Side-chain replacements in a nanobody directed at an HPt domain-containing protein

The helical site on this target, an HPt domain-containing protein from Myxococcia, posed a mixed chemical problem: nonpolar side chains lay close to acidic and basic ones, so a binder had to cover the former without burying the latter unpaired. All structures and binding outcomes here were computed rather than measured, and experiments might disagree.

Target sequence: MSLDMAKYRSIFLEEATDHLGEISRALFELEKEMANAEAIDTLFRMAHSIKSMAASLGYDAVADLSHRMEDRMEGIRAGGRVRSQDELALLFRALEALEAMVEAVSNEEDPTPADEALLALLGKETAEAAPSETLSDGSVPDAESQPGPSVPIQPDRVGGEPKKVRR

Starting nanobody sequence: EVQLVESGGGVVQPGRSLRLSCAASGFTIGDFYMHWVRQAPGKGLEWIGNIFYRGRENYNPSLKSLVTISRDDSTNTLYLQMNSLRAEDTAIYYCARSKTPFFVFAYWGKGTLVTVSS

Computed backbone of the complex, before any changes:
Amino acid sequence: MSLDMAKYRSIFLEEATDHLGEISRALFELEKEMANAEAIDTLFRMAHSIKSMAASLGYDAVADLSHRMEDRMEGIRAGGRVRSQDELALLFRALEALEAMVEAVSNEEDPTPADEALLALLGKETAEAAPSETLSDGSVPDAESQPGPSVPIQPDRVGGEPKKVRR
Amino acid sequence: EVQLVESGGGVVQPGRSLRLSCAASGFTIGDFYMHWVRQAPGKGLEWIGNIFYRGRENYNPSLKSLVTISRDDSTNTLYLQMNSLRAEDTAIYYCARSKTPFFVFAYWGKGTLVTVSS
């Protein structure tokens, strides 16, 4: 990092704090209406933005958790709704963990990686999130009908890229 | 296909104001951080500020009182308003697009030259 390290950290903190506020508001909207398309889109965009800026600065713990949130949100967006109160609670847990990580950065400390159980739950698309539901047509899964994460990022550039960033 | 075209540069007298434009094509300007960055002769790059989703603005603190960034989503155009121009504001001004708030990771336009001269 150059002489501008403090400036980049300050920009990250301001933007991450704003995005966490947006996530919080969106989650409360989803608590009221689990199929709120605007809230789902906001969550996805904010998680994506936090992931991208954290990866750029090498805050791997933040990038990893944000990536897992983004993956979960992609599945939610494809289905058009949060599937259960448990899934919503999982997203609130992820938000709390991200807030703690950003707070660590604000104190010039290394963020602690998220609990492995939390990361596993966020990334587990086949975790039987729909209790009594099964795929009614056993054909191709809906993976390719998940548009939208036309992330303009090139996956993990080489050199200075954190090793854990993918996509 | 993605293009950023700056315009509005030229020679301007000290004390005047100037508004630069950046016409974007190939993408929706409101989905990205859009930056203004400048480079004075013989100097390094200086980030001016950016604008993001829903109009959130960020500025270089040393320039915040002198500049305003805005955009018009209907014309997909980014603007930089500069006031009370001085000779040290002479520079090539670039607009840039990025996924992050950091300009060093951005796709850049070709730039427009602003010369402040009495």

Each round replaced binder residues in the running best, initially the starting nanobody.

1. Proline was put in place of Phe103 and aspartate in place of Ala106, two CDR3 residues without steady target contacts. The predicted consequence was greatly strengthened binding, and both replacements were kept. Pro103 rested against target Tyr8, Asp106 had no steady partner, and in a shifted pose binder Tyr53 and Arg54 gained hydrogen bonds to target Thr42. A reshaped loop may have seated the binder better, although neither replacement was tested alone.

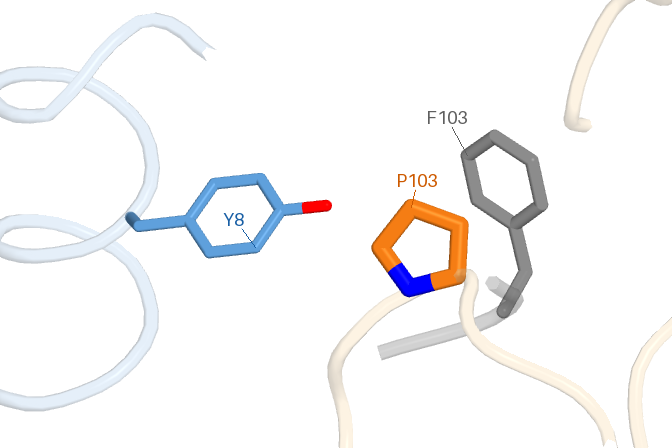
Proline (orange, new) in place of Phe103 (gray, old), beside target Tyr8 (blue). In every panel, a dashed line is a polar contact in that particular model; the text counts only contacts that most of the models share.

2. Methionine was tried in place of CDR3 Phe102, which lay against target Tyr8, Ile11, Met53, Ser56 and Leu57. The modelled interaction lost much strength against the running best, and Phe102 stayed. No reliable pose emerged, but a flexible chain plausibly filled this largely nonpolar patch less well than a rigid ring.

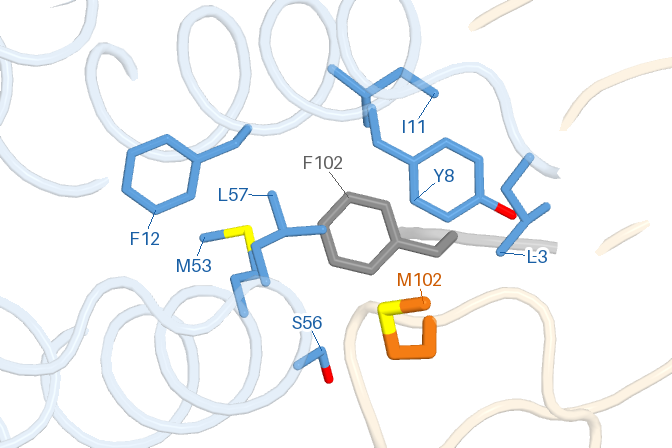
Methionine in place of Phe102, overlaid on the earlier pose, with target Tyr8, Ile11, Met53 and Leu57.

3. Phenylalanine went in place of Tyr33 (CDR1) and alanine in place of Tyr53 (CDR2). Tyr33 had hydrogen-bonded to target Glu15 and His19; Tyr53 had bonded to target Asp41 and Thr42 while covering Arg45 and Met46. The computed binding call was much weakened, and the pair was dropped. The pose was uncertain; loss of either hydroxyl, or of the Tyr53 ring, could have been responsible.

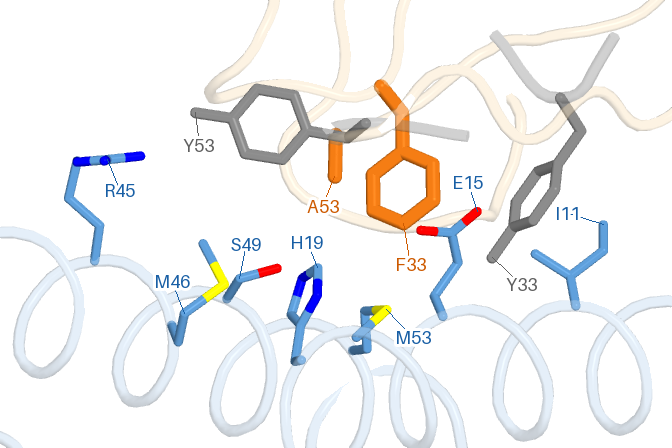
Alanine in place of Tyr53 and phenylalanine in place of Tyr33, with target Glu15, His19, Arg45 and Met46.

4. This round put tyrosine in place of Asp31 (CDR1), methionine in place of Tyr33 and tyrosine in place of Arg56 (CDR2). Asp31 had formed a salt bridge with target Arg45, and Arg56 with target Glu15 and Asp18. With these replacements, binding was expected to decrease sharply, and none was kept. The variant could not be placed reliably, perhaps because both charged partners and the Tyr33 hydroxyl disappeared together.

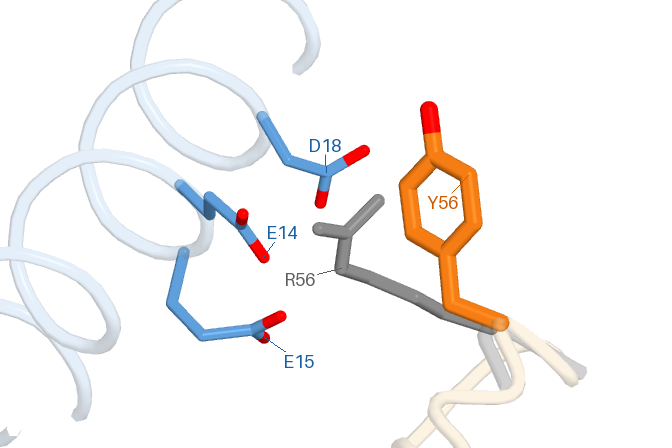
Tyrosine in place of Arg56, overlaid on the earlier pose, with target Glu14, Glu15 and Asp18.

5. Glutamate was tried in place of CDR3 Lys99, which had no steady target partner. The predicted consequence was strengthened binding, and the variant became the running best. As the pose shifted, Glu99 hydrogen-bonded to target His48 and binder Asp31 settled against target Arg45. A carboxylate probably complemented the histidine better than a positively charged amine.

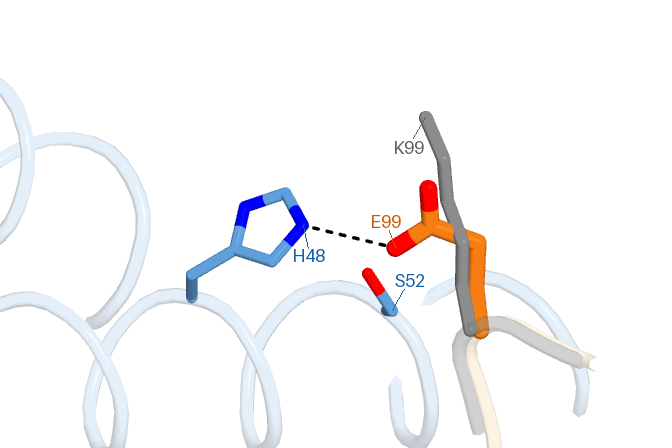
Glutamate in place of Lys99, with the old binder overlaid on the new pose near target His48 and Ser52.

6. Serine went in place of Gly30 (CDR1), glutamate in place of Asp31 and serine in place of Pro103. Gly30 had no steady contact, whereas Asp31 met target Arg45 and Pro103 met target Tyr8. The modelled interaction gained strength over the running best, and all three were carried forward. In an adjusted pose, Glu31 preserved the salt bridge, Ser30 remained unengaged and Ser103 only grazed target Asp156. These contacts did not explain the gain.

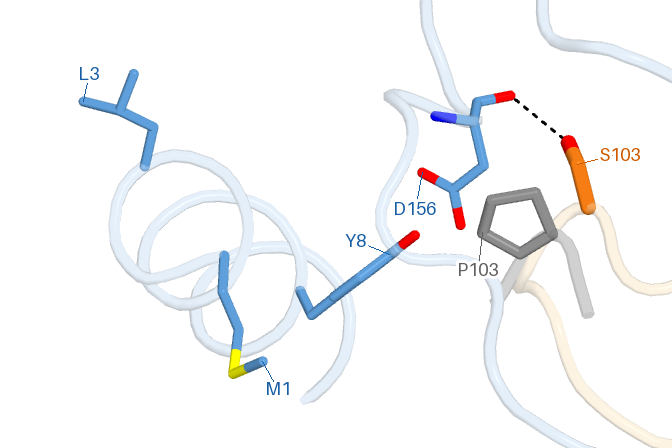
Serine in place of Pro103, with target Tyr8 and Asp156.

7. Glutamate was put in place of Tyr53, which hydrogen-bonded to target Asp41 and Thr42, including their backbone, and leaned on Arg45 and Met46. The computed binding call was greatly weakened, so tyrosine stayed. No dependable pose resulted. Glutamate presumably sacrificed aromatic packing while bringing negative charge near target Asp41.

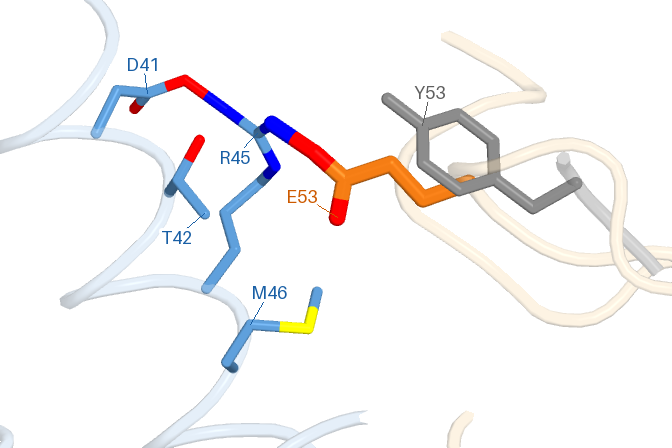
Glutamate in place of Tyr53, with target Asp41, Thr42, Arg45 and Met46.

8. Glutamate was tried in place of Asp106, which by now brushed target Val165. Binding was expected to stay about level with the running best, which was retained. The pose moved and Glu106 found no lasting partner, suggesting that the acid's length mattered little here.

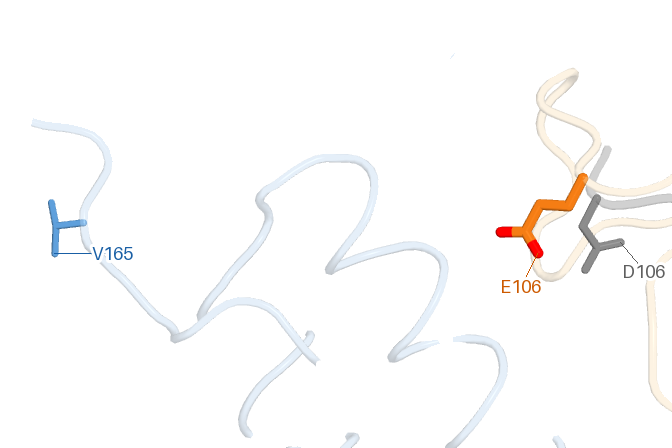
Glutamate in place of Asp106, with target Val165.

9. CDR3 received lysine in place of Phe102, tyrosine in place of Val104 and methionine in place of Asp106. Phe102 had covered the nonpolar patch, while Val104 had only skimmed target Val151, Pro152 and Lys163. The predicted consequence was severely weakened binding, and the set was discarded. The pose was unresolved; placing a charge on the nonpolar patch was a likely, though unisolated, cause.

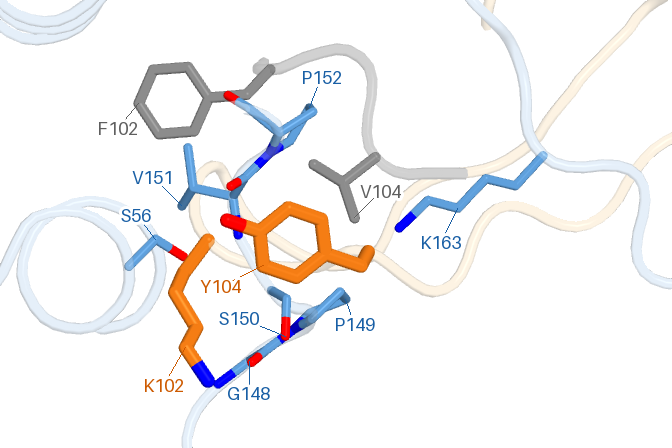
Lysine in place of Phe102 and tyrosine in place of Val104, overlaid on the earlier pose, with target Ser56, Val151, Pro152 and Lys163.

10. Threonine went in place of Glu57 (CDR2), leucine in place of Pro101 (CDR3) and proline in place of Phe102. Glu57 had no steady contact; Pro101 had sat beside Phe102, against target Ile11, Glu15 and Met53. The modelled interaction lost much strength, and the running best stood. No trustworthy pose was found, possibly because the loop had lost both its shape and its aromatic anchor.

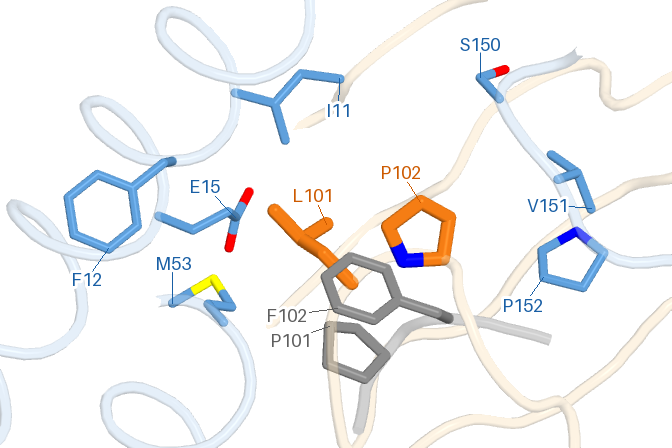
Proline in place of Phe102 and leucine in place of Pro101, with target Ile11, Phe12, Glu15 and Met53.

11. This round placed leucine in place of Thr100, alanine in place of Pro101 and histidine in place of Val104, all in CDR3. Thr100 had contacted target Ser52 and Met53. The computed binding call was much weakened, and none was adopted. The geometry was uncertain, but the close fit of binder residues 100 and 101 around target Met53 may have been disturbed.

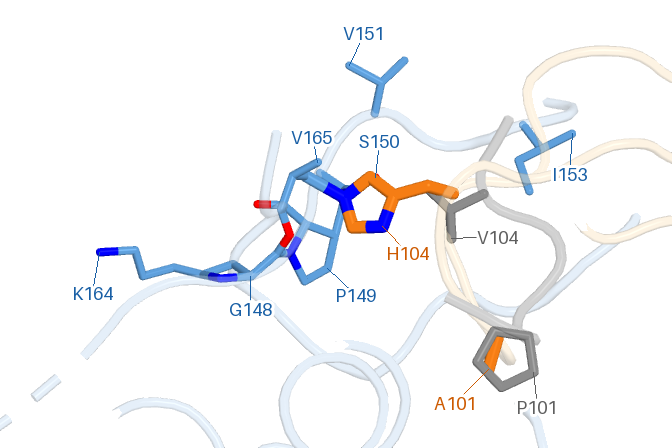
Alanine in place of Pro101 and histidine in place of Val104, with target Val151, Ile153 and Val165.

12. Phenylalanine was put in place of Tyr33, tyrosine in place of Thr100 and histidine in place of Ser103. On the target, the originals had respectively met Glu15 and His19, Ser52 and Met53, and, faintly, Asp156. Binding was expected to fall far below the running best, which stayed. The variant had no reliable placement. As in round 3, the Tyr33 hydroxyl was missing, though crowding in CDR3 was also plausible.

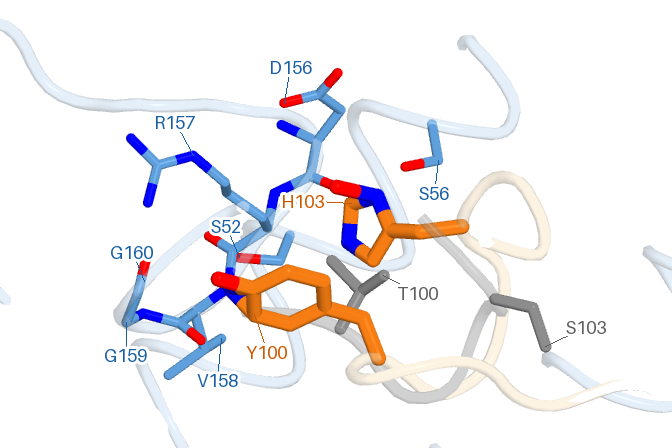
Tyrosine in place of Thr100 and histidine in place of Ser103, with target Ser52, Ser56 and Asp156.

13. Tryptophan was tried in place of CDR2 Asn58, a hydrogen-bond partner of target Glu15. The predicted consequence was greatly weakened binding, and asparagine stayed. Trp58 still bonded to target Glu15 and lay against it and Glu14, so contacts alone did not explain the loss. The accompanying pose shift hinted that the bulky ring compromised the overall fit.

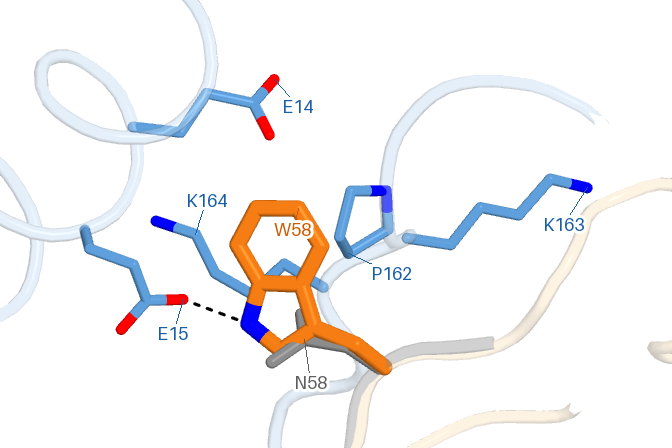
Tryptophan in place of Asn58, with the old binder overlaid on the new pose near target Glu14 and Glu15.

14. Histidine went in place of Tyr59 (CDR2), serine in place of Asp106 and threonine in place of Tyr107 (CDR3). Tyr59 had no steady partner; Tyr107 had rested on target Val165, which Asp106 only brushed. The modelled interaction lost much strength, and the set was dropped. None of the new residues held a target contact, and the shifted binder lost its Tyr53 hydrogen bond to the target Thr42 backbone. Either loss may have contributed.

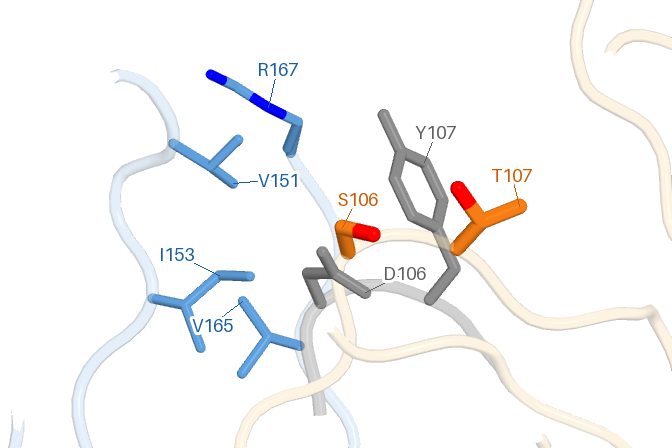
Serine in place of Asp106 and threonine in place of Tyr107, with target Val151, Ile153, Val165 and Arg167.

15. CDR3 received aspartate in place of Pro101, leucine in place of Val104 and tyrosine in place of Asp106. Only Pro101 had made substantial contact, with target Ile11, Glu15 and Met53. The computed binding call was severely weakened, leaving the running best unchanged. No pose was dependable, but aspartate would probably have suited neither the nonpolar neighbours nor the negative charge of target Glu15.

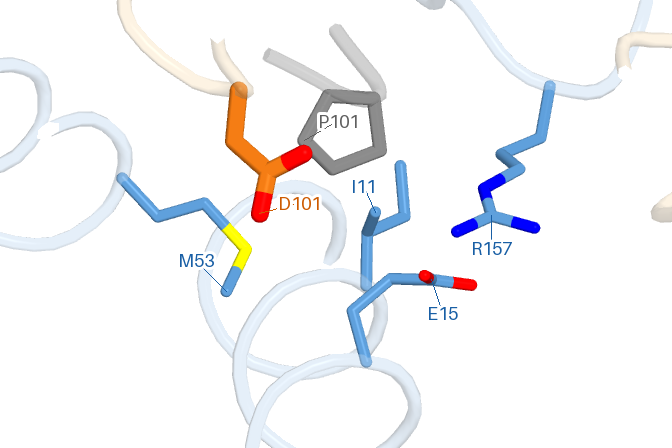
Aspartate in place of Pro101, overlaid on the earlier pose, with target Ile11, Glu15 and Met53.

16. Leucine was put in place of both Thr100, which adjoined target Ser52 and Met53, and Val104, which skimmed the target loop. Binding was expected to decrease steeply, and neither was kept. The pose remained undetermined. Together with rounds 11 and 12, this suggested limited room at binder position 100, although it was never changed alone.

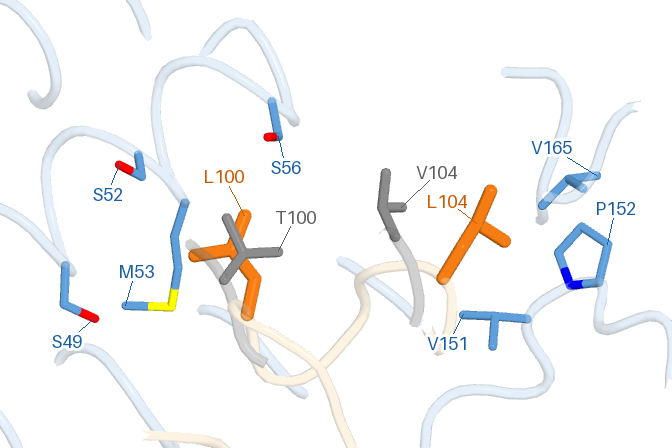
Leucine in place of Thr100 and Val104, with target Ser52, Met53, Val151 and Pro152.

17. Lysine went in place of Arg56, which bridged target Glu15 and Asp18, and tryptophan in place of the lightly engaged Val104. The predicted consequence was weakened binding, and the running best stood. In a shifted pose, Lys56 kept the salt bridge to target Glu15 but merely lay against Asp18, while Trp104 reached target Tyr8 and Ser56. Arginine's broad guanidinium group may have spanned both acids better, though the replacements were not separated.

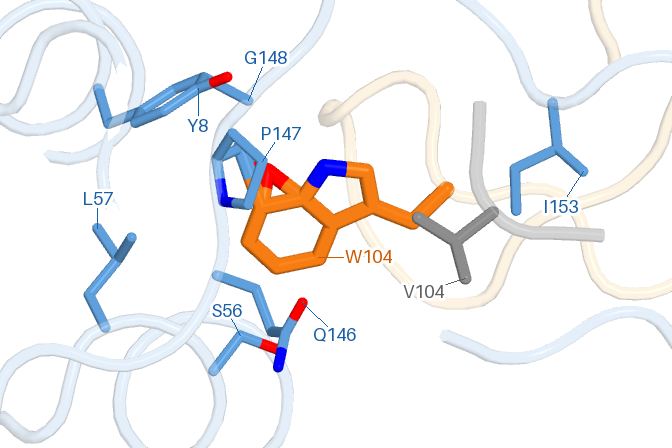
Tryptophan in place of Val104, with target Tyr8, Ser56 and Leu57.

The overall best was the round 6 design, predicted to bind far better than the start and modelled with a confident interface. It differed from the start in carrying Ser30, Glu31, Glu99, Ser103 and Asp106.

Final nanobody sequence: EVQLVESGGGVVQPGRSLRLSCAASGFTISEFYMHWVRQAPGKGLEWIGNIFYRGRENYNPSLKSLVTISRDDSTNTLYLQMNSLRAEDTAIYYCARSETPFSVFDYWGKGTLVTVSS

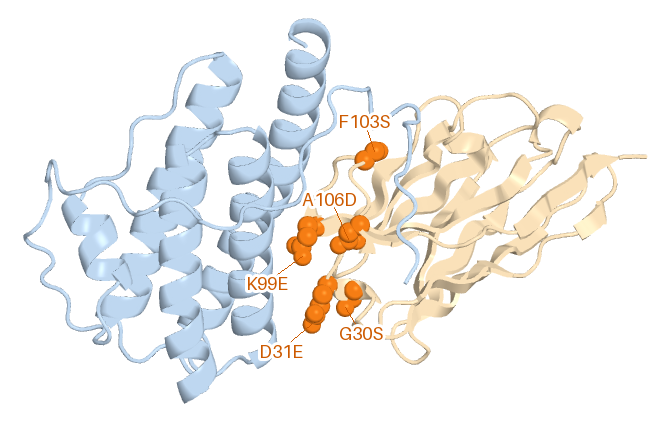
The whole final complex, with the target pale blue, the binder pale orange and side chains differing from the start as orange spheres.

Overall, the predictions favored a nonpolar CDR3 tip with matched polar groups nearby. Binder Pro101 and aromatic Phe102 covered the patch around target Ile11 and Met53, with compact Thr100 alongside. Binder Tyr53 supplied both a ring and a hydroxyl to the target helix bearing Thr42 and Met46, and binder Arg54 reached target Glu38 and Thr42. Around target Glu15, the favored binder groups were hydrogen-bonding Tyr33, small polar Asn58 and cationic Arg56. Acids at binder positions 31 and 99 complemented target Arg45 and His48, while binder Tyr107 covered target Val165. Single replacements argued against methionine at binder position 102, glutamate at 53, tryptophan at 58 and lysine at 99. Combined replacements cautioned, less directly, against bulk at 100, charge at 101 or 102, and removal of the Tyr33 hydroxyl.